Engineer: The target is a VWFA domain-containing protein from Myxococcus: MRRVAVVAFLALLFVDCRDERLVPSLPPGFHVDTYAQRSASAVDVLWVVDDSASMAPRQESLARNFQAFISLFREGRIDYRMGVATTDTFARPGELVGTPRVLRPDTPGLEQAFADSVRVGTGGSAYETGLEAASQVLERLARENAPVLEARASCVSSCATDACREACRATHAVEFLRPEAWLYLAFVTDEDDRSPHDVRMYWREFSRAKGLGNDGTVLASAIIGDVPANGCGAEPGARYAELVSLMGGELGSICDEDFAETLRTLATSAVGLRRSFALARVPREDSLRVRVRHACGTPESSLRACGSVDRAACEGQSAEALEVVCVPEVGGEHGWVYQPERGTVFFAGDSVPGLGSRVELEYVEAGS

The starting minibinder is: MSERFKKALKRFKEFIKQLDKKQGKFYFERFKREYRELKREYDEYGPQDKQWDEEDLELWYIAAAILGEKFGLEDDDGFF

Folding the sequences together gives this model.
């Protein structure tokens, strides 16, 4: 059986076709490395929210900023599920909270349901174990899902067509921790983690939550006390920061008055947007130029991190044509940098290429 | 014992102060199960250098023993 990656590879080969009138004379050693920015097609988000007394305003900030988090998922038409757990593993181990316990795009009153779910209360244990809480939720879901997924595997193994395999997946569906979805862990707490295992062991467990070889589809982010402390009364969330560093998500500050901007940042990683793009060859660094092509229908609000924007080629084109040329800023909180030790271009903040955009890295190869 | 091991053991000892006997039983079985999983991986592939090492095996074993002693739990499956 061929892997899903073969389909993506073949799609990329089709973009290598060139129109003769689009092939200008190029200097020797000139390269353009091209990448399609993709999102996950499905994402399961597990929120782990601190239920201690000090967290009421932070739960409220999370509740009222649902749109800041979810808008990118909606733009990408991502098949998302959301579940909420508390950092208290003693009272309700392995349980999702809220009604319904799993939120979906078609959940009636979704905004209010999310708000109600993240208002987990403040009566929980003062001994906060967020990493263990996430672990117990994932373990319980894996156990509860196992018979459904065994039936799915049996169904799929008898299929000769992709349509048959898709029907098997629909018939034998699980509600949360879906094999086909990315897993995104989001911790929200004003205390450090007091879970019993070393962070590396939670990293091992979470990286394997989607099965061997799928660790690239699991990320963790956190909204935590700053490391080092910055004086808002939150304890530095050092164990969460370590986990996020190992897993490649985003950190936000629990000290922010309002989480709208933080939640927009978390959403970019939650939908699986690539921030780092390798160069095929070693560049002469002074020759490196970065362009991001967006769909002609892209709103100006999505182009704020561009140092320049050229829409001229969009005249007469469909809204889906990738002819808006963005030249992002170099460096800073919302720009790109070249990382020579990794051979990559890294995008920070609002400069992360949007869904469906095309990244173009132009350069002259070193020593050419 | 490394400083990492000492810190992990201290964190574990503080954690188990929060448990009642039912929860103690749950974690006793969890640490035993996790130890068996890690030991099998160790015997088959060697230590997993960046995620865990031989000290982690020792820590899991000792943690299970501490839970068993603290909560008076029987070694029904011959783990020790």
């Amino acid at each position: 059986m061929r892997r899903v990656a073969v389909v993506a590879f073949l799609a990329l080969l089709f973009v290598d076709c060139r129109d003769e009138r689009l092939v200008p004379s190029l200097p020797p050693g000139f390269h353009v490395d091209t990448y399609a920015q993709r999102s996950a097609s499905a994402v399961d988000v597990l929120w782990v929210v601190d239920d201690s007394a000090s967290m009421a305003p932070r739960q409220e900030s999370l509740a009222r900023n649902f749109q800041a988090f979810i808008s990118l998922f909606r733009e990408g038409r991502i098949d998302y599920r959301m579940g909420v757990a508390t950092t208290d593993t003693f009272a309700r181990p392995g349980e999702l909270v809220g009604t319904p316990r799993v939120l979906r795009p078609d959940t009636p009153g979704l905004e209010q349901a999310f708000a109600d779910s993240v208002r987990v209360g403040t009566g929980g244990s003062a001994y906060e174990t967020g990493l263990e809480a996430a672990s117990q939720v994932l373990e319980r879901l894996a156990r509860e899902n196992a018979p459904v997924l065994e039936a799915r595997a049996s169904c799929v193994s008898s299929c000769a067509t992709d349509a048959c395999r898709e029907a098997c997946r629909a018939t034998h569906a699980v509600e949360f921790l879906r094999p086909e979805a990315w897993l995104y862990l989001a911790f929200v707490t004003d205390e450090d983690d007091r879970s019993p295992h070393d962070v590396r062991m939670y990293w091992r467990e979470f990286s394997r939550a989607k099965g061997l070889g799928n660790d690239g589809t699991v990320l963790a982010s956190a909204i935590i006390g700053d490391v080092p402390a910055n004086g808002c009364g939150a304890e530095p969330g050092a164990r969460y920061a370590e986990l996020v560093s190992l897993m490649g998500g985003e950190l936000g500050s629990i000290c922010d008055e309002d989480f709208a901007e933080t939640l927009r940042t978390l959403a970019t990683s939650a939908v699986g947007l690539r921030r780092s793009f390798a160069l095929a060859r070693v560049p002469r660094e002074d020759s490196l130029r970065v362009r991001v092509r967006h769909a002609c229908g892209t709103p100006e609000s999505s182009l704020r991190a561009c140092g320049s924007v050229d829409r001229a080629a969009c005249e007469g084109q469909s809204a889906e044509a990738l002819e808006v040329v963005c030249v992002p800023e170099v460096g800073g909180e919302h720009g790109w940098v070249y990382q020579p030790e990794r051979g990559t271009v890294f995008f920070a903040g609002d400069s992360v290429p949007g869904l469906g955009s095309r990244v173009e890295l132009e350069y002259v190869e070193a020593g050419s | 014992m490394s400083e990492r091991f000492k810190k992990a053991l201290k964190r574990f000892k503080e954690f188990i102060k929060q448990l009642d006997k039912k929860q103690g039983k749950f974690y006793f079985e969890r640490f035993k199960r996790e130890y068996r999983e890690l030991k099998r991986e160790y015997d088959e592939y060697g230590p997993q250098d960046k995620q865990w090492d031989e000290e982690d095996l020792e820590l899991w074993y000792i943690a299970a023993a501490i839970l068993g002693e603290k909560f008076g739990l029987e070694d029904d499956d011959g783990f020790f």

Analyst: All structures and binding outcomes here are computed predictions, with no measurements behind them.

Engineer: The first candidate is E37D+W60L. Binder Glu37, in helix 2, grazes target Arg204, while Trp60, in helix 3, rests against target His197 and Met201. What happens?

Analyst: The modelled interface improves, and this becomes the parent, the design that further mutations build on. Asp37 has no stable contact, and Leu60 only brushes His197 and Met201. Binder Phe31 gains packing against target Pro196 and binder Asp53 pairs with target Arg200, though binder Trp52 leaves Met201. Removing a bulky ring may let the helices settle differently, but neither mutation can be credited alone.

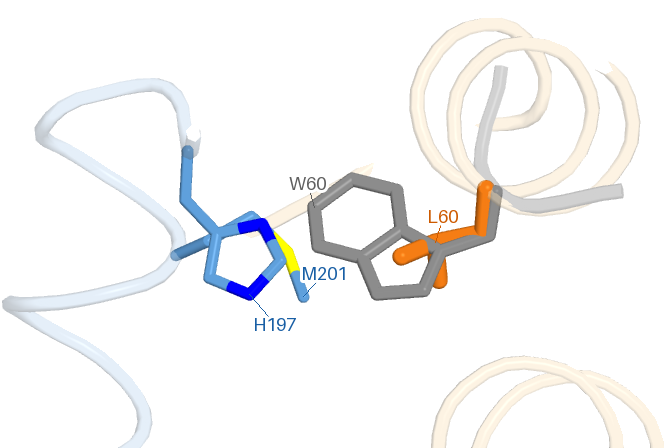
W60L beside target His197 and Met201, with the old side chain gray, the new one orange and target residues blue. Dashes in these pictures mark polar contacts in a single prediction; the text follows the consensus of the predictions, so the two can differ.

Engineer: What about A8D? Binder Ala8, in helix 1, makes only slight contact with target Asp198.

Analyst: It is predicted to bind more tightly, so it is carried forward. Asp8 sits near the like charge of Asp198, and binder Arg4, Arg11 and Asp53 lose salt bridges. However, Arg11 gains a hydrogen bond to the backbone of target Pro196, and binder Phe12 now packs against target Pro196 and His197. The benefit may be indirect, through a better fit along that loop.

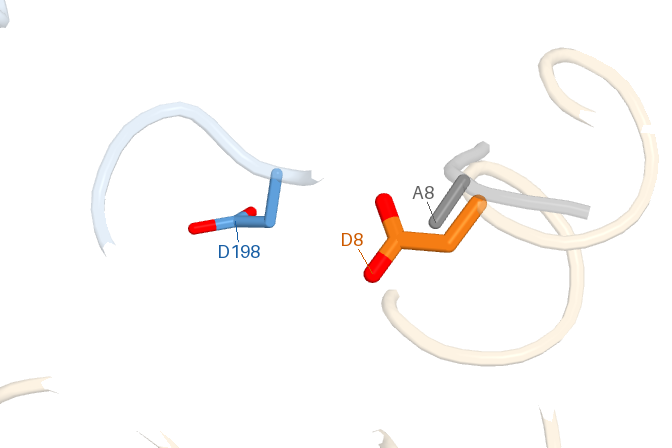
A8D next to target Asp198.

Engineer: Consider F15I+R30Q. Binder Phe15, in helix 1, nestles against target Phe90, Thr129 and Pro196, with a backbone hydrogen bond to Tyr127. Binder Arg30, in helix 2, forms salt bridges with target Glu132 and Glu139 and a hydrogen bond with Ser135.

Analyst: By the model, this candidate is far less likely to bind, and the parent stays. It has no reliable placement on the target, so new contacts cannot be read. Branched isoleucine lacks the flat ring and glutamine lacks the positive charge; either loss could be responsible.

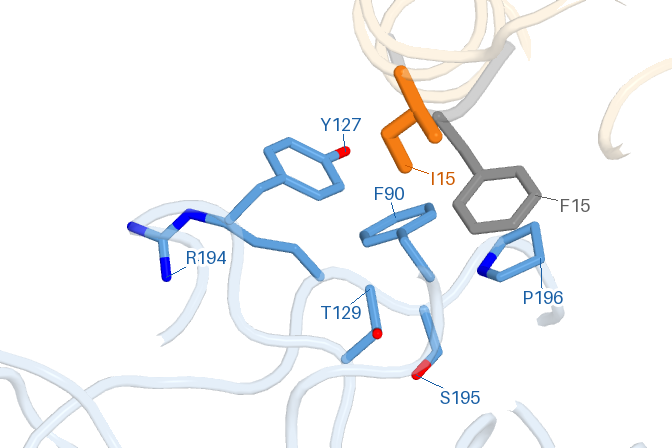
F15I laid onto the parent's pose, near target Phe90, Tyr127, Thr129 and Pro196.

Engineer: And R11Y? Binder Arg11, in helix 1, hydrogen-bonds to the backbone of target Ser195 and Pro196, and lies against target Arg239 despite their shared charge.

Analyst: The modelled interface deteriorates sharply, and the mutation is dropped. Tyr11 still touches Arg239, but the backbone bonds disappear, as does binder Phe12's packing on the loop. A rigid phenol probably cannot stand in for arginine's flexible reach and multiple hydrogen-bond donors.

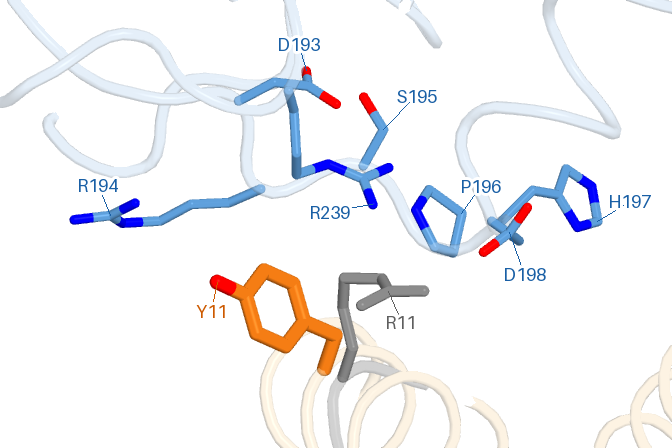
R11Y with the target stretch from Asp193 to Asp198, and Arg239.

Engineer: How does R11S fare, with a small polar residue replacing the arginine that bonds to target Ser195 and Pro196?

Analyst: It is far inferior to the parent by the score, so arginine stays. Ser11 merely skims target Tyr127, and binder Phe12 again loses target Pro196 and His197. Serine seems too short to reach the loop. In both replacements, removing the like charge near Arg239 apparently fails to repay the lost contacts.

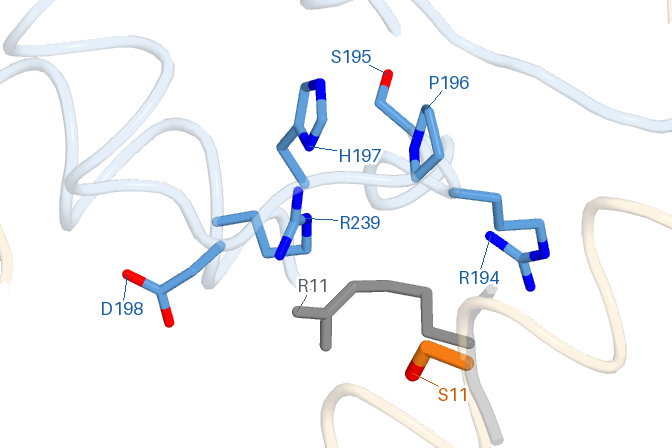
R11S with target Ser195, Pro196, His197 and Arg239.

Engineer: What does E14D do? Binder Glu14, in helix 1, has just a glancing contact with target Tyr127.

Analyst: Predicted binding is essentially unchanged, and the parent is kept. Asp14 touches Tyr127 just as lightly, which suggests that shortening this peripheral acid matters little.

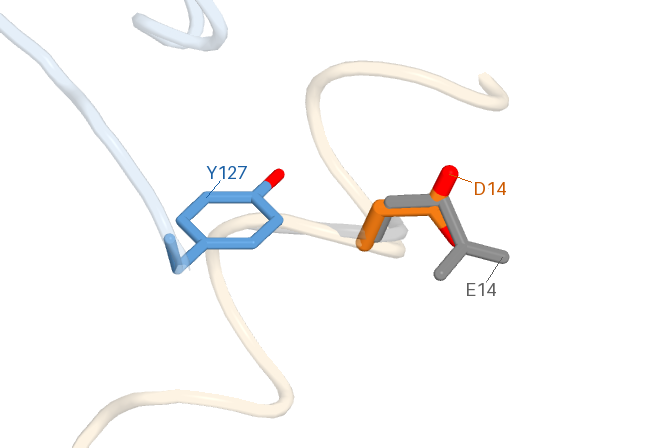
E14D beside target Tyr127.

Engineer: Next is F15R+Q23M. Binder Phe15 sits among target Phe90, Thr129 and Pro196, and binder Gln23, in helix 2, hydrogen-bonds to the backbone of Phe90.

Analyst: Binding becomes much less likely, by the model, and neither mutation is kept. No dependable bound arrangement emerges. Arginine would bring charge into a largely nonpolar contact, and methionine cannot donate glutamine's hydrogen bond, but their effects cannot be separated here.

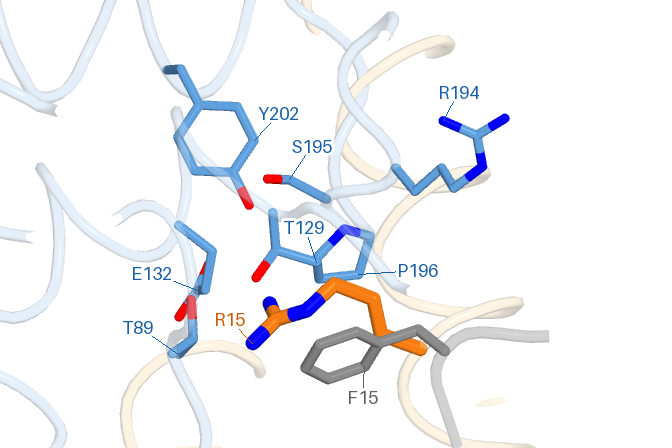
F15R laid onto the parent's pose, near target Thr89, Thr129, Glu132 and Pro196.

Engineer: What about F15M+L19T? Binder Phe15 and Leu19, in the loop after helix 1, both lean on target Phe90.

Analyst: This pair is predicted to bind much more weakly and is set aside. Met15 keeps the backbone bond to target Tyr127 and packs against Tyr127 and Pro196, but no longer against Phe90 or Thr129. Thr19 hardly reaches Phe90, and binder Arg11 shifts its hydrogen bond from target Pro196 to His197. Thinner hydrophobic cover over Phe90 is a plausible cause, to which both mutations could contribute.

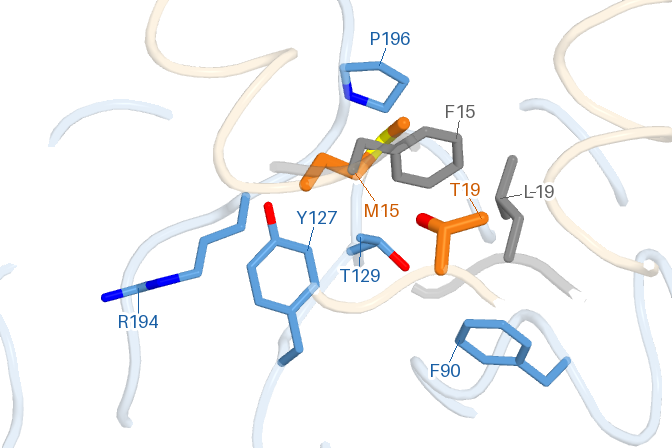
F15M+L19T with target Phe90, Tyr127, Thr129 and Pro196.

Engineer: How about D56Q? Binder Asp56, in helix 3, forms a salt bridge with target Arg200.

Analyst: This candidate is superior by the score and becomes the parent. Gln56 lies against target Met201, while binder Asp49 takes up a salt bridge with Arg200. Binder Trp52 gains packing on Arg200 and a hydrogen bond to target Asp198, although binder Leu38 loses target Met201 and Arg204. A longer, neutral side chain may suit a spot between a methionine and the acidic Asp198.

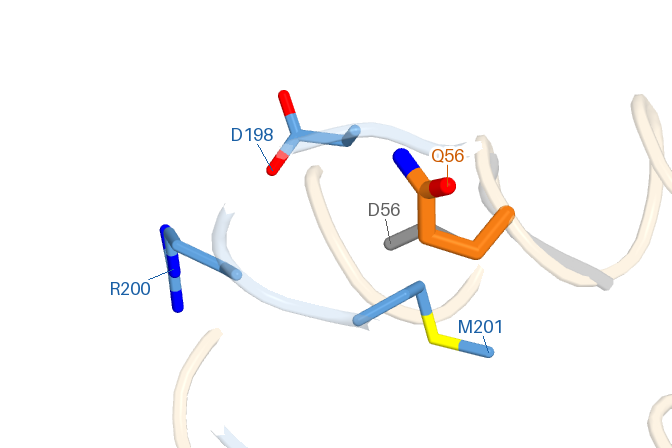
D56Q among target Asp198, Arg200 and Met201.

Engineer: Now Q23F. In this parent, binder Gln23 both touches target Phe90 and hydrogen-bonds to its backbone.

Analyst: The model makes it far less likely to bind, so Gln23 remains. The candidate cannot be placed with confidence. Phenylalanine's side chain offers no hydrogen bond and may crowd the site. The candidate carrying Met23 also lacked that donor, which fits a need for a polar group here.

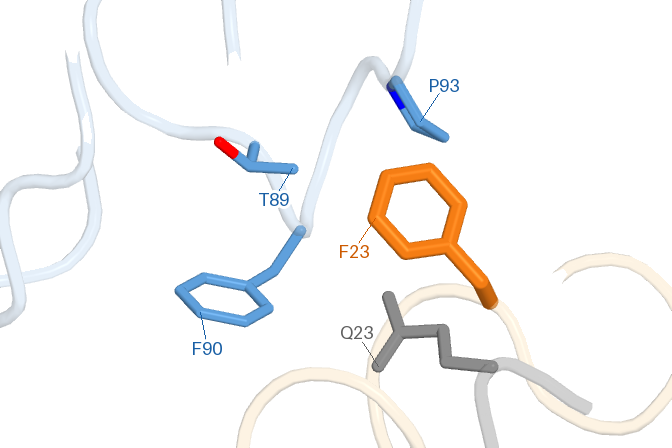
Q23F laid onto the parent's pose, near target Thr89, Phe90 and Pro93.

Engineer: What happens with F15I+W52Q? Binder Phe15 contacts target Phe90, Thr129 and Pro196. Binder Trp52, in helix 3, bonds to target Asp198 and lies across Arg200 and Met201.

Analyst: By the score it is greatly inferior, and the parent stands. There is no trustworthy pose to inspect. Both candidates containing Ile15 behave this way, casting suspicion on that mutation, though each carries another change.

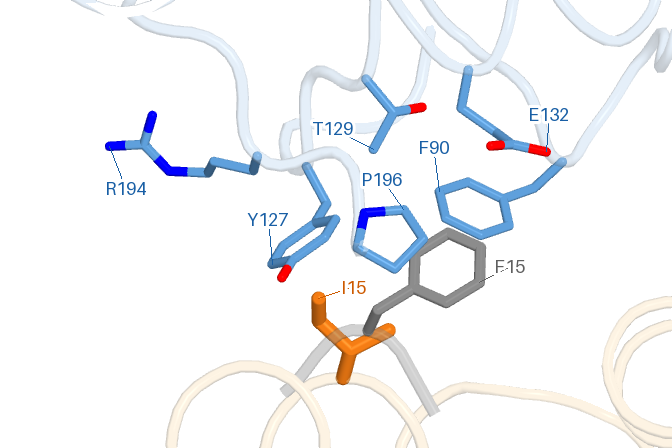
F15I laid onto the parent's pose, with target Phe90, Tyr127, Thr129, Glu132 and Pro196.

Engineer: And R33L? Binder Arg33, in helix 2, makes a salt bridge with target Glu139.

Analyst: Much weaker binding is predicted, and the mutation is discarded. The binder adopts a different pose, with Leu33 faintly contacting target Glu341 and Gly343. Leucine cannot pair with Glu139, so that salt bridge probably helps hold helix 2 at the original site.

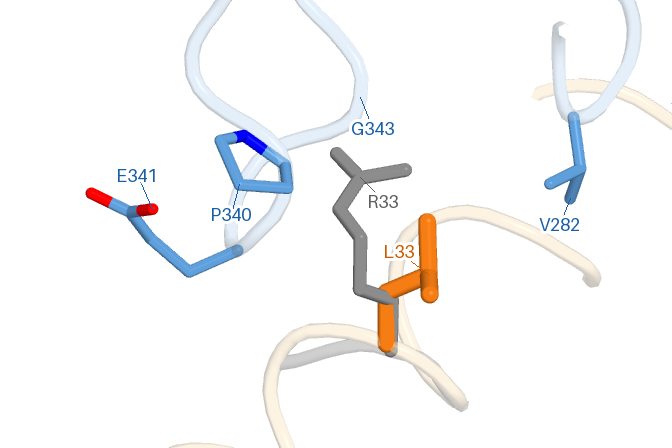
R33L with the parent laid onto the candidate's pose, near target Val282, Pro340, Glu341 and Gly343.

Engineer: What of W52E, which replaces the binder tryptophan touching target Asp198, Arg200 and Met201?

Analyst: The modelled interface holds about level, and the parent is retained. Glu52 forms salt bridges with target Arg200 and Arg204 while still touching Met201, so charge pairing may compensate for the ring. Binder helix 2 gains contacts with target Thr89, Pro93 and Gln136. Binder Arg11 loses its bonds to target Ser195 and Pro196, so those bonds alone may not explain why replacing it costs so much.

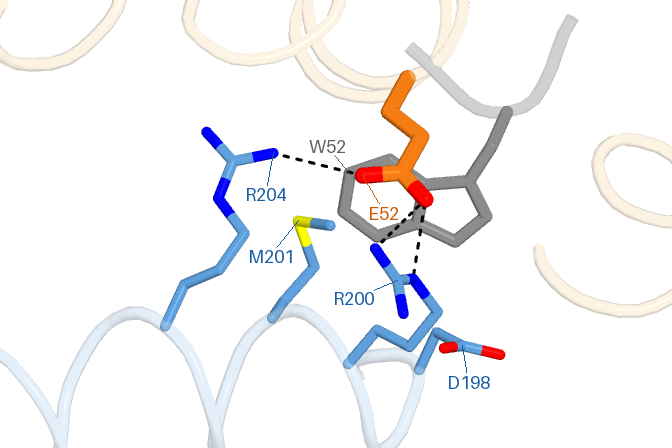
W52E with target Asp198, Arg200, Met201 and Arg204.

Engineer: How does F12E+F15L do? Binder Phe12, in helix 1, covers target Pro196 and His197, and binder Phe15 meets target Phe90, Thr129 and Pro196.

Analyst: The modelled interface deteriorates greatly, and the parent stays. Glu12 scarcely meets Pro196. Leu15 contacts target Tyr127 and Pro196 but misses Phe90 and Thr129, and binder Leu19 also comes off Phe90. Losing both rings probably strips nonpolar packing from these loops, though each mutation's share is unknown.

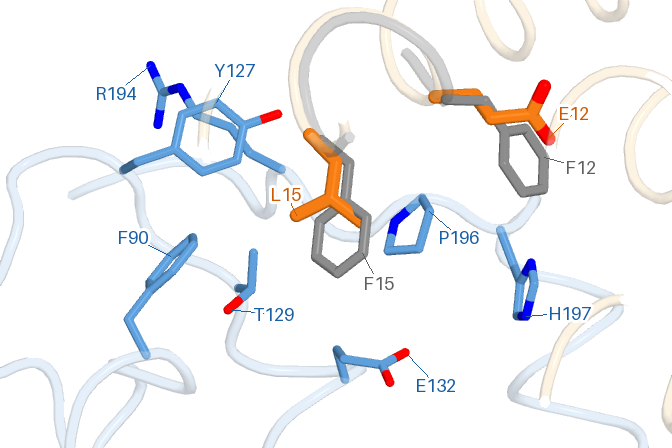
F12E+F15L with target Phe90, Tyr127, Thr129, Pro196 and His197.

Engineer: Which design ranks highest overall?

Analyst: The one carrying A8D+E37D+D56Q+W60L, which is far superior to the start by the score and has a confidently predicted interface: MSERFKKDLKRFKEFIKQLDKKQGKFYFERFKREYRDLKREYDEYGPQDKQWDEEQLELLYIAAAILGEKFGLEDDDGFF

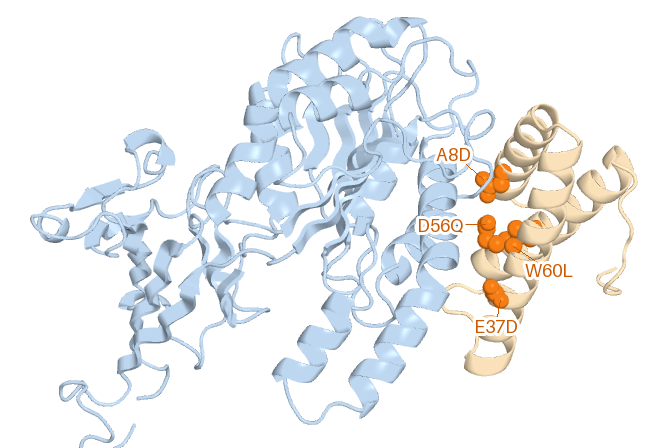
The whole final complex, with the target pale blue, the binder pale orange and side chains that differ from the start as orange spheres.

Engineer: What does this target want from a binder?

Analyst: The predictions favor nonpolar cover over target Phe90 and Pro196, supplied by binder Phe12, Phe15 and Leu19. Every candidate replacing Phe15 falls far behind, although none changes it alone. They also favor side chains that donate hydrogen bonds to the target's loop backbones, namely binder Arg11 and Gln23.

Along helix 2, they favor positive charge facing target Glu132 and Glu139, from binder Arg33 and probably Arg30. Near target Arg200 and Met201 there is more freedom: binder position 52 accepts tryptophan or glutamate, glutamine is preferred to aspartate at 56, and 60 need not be tryptophan.

The changes to avoid, by the model, are replacing Arg11 with tyrosine or serine, giving up the aromatic packing on the target's loops, and putting hydrophobic residues in place of Gln23 or Arg33.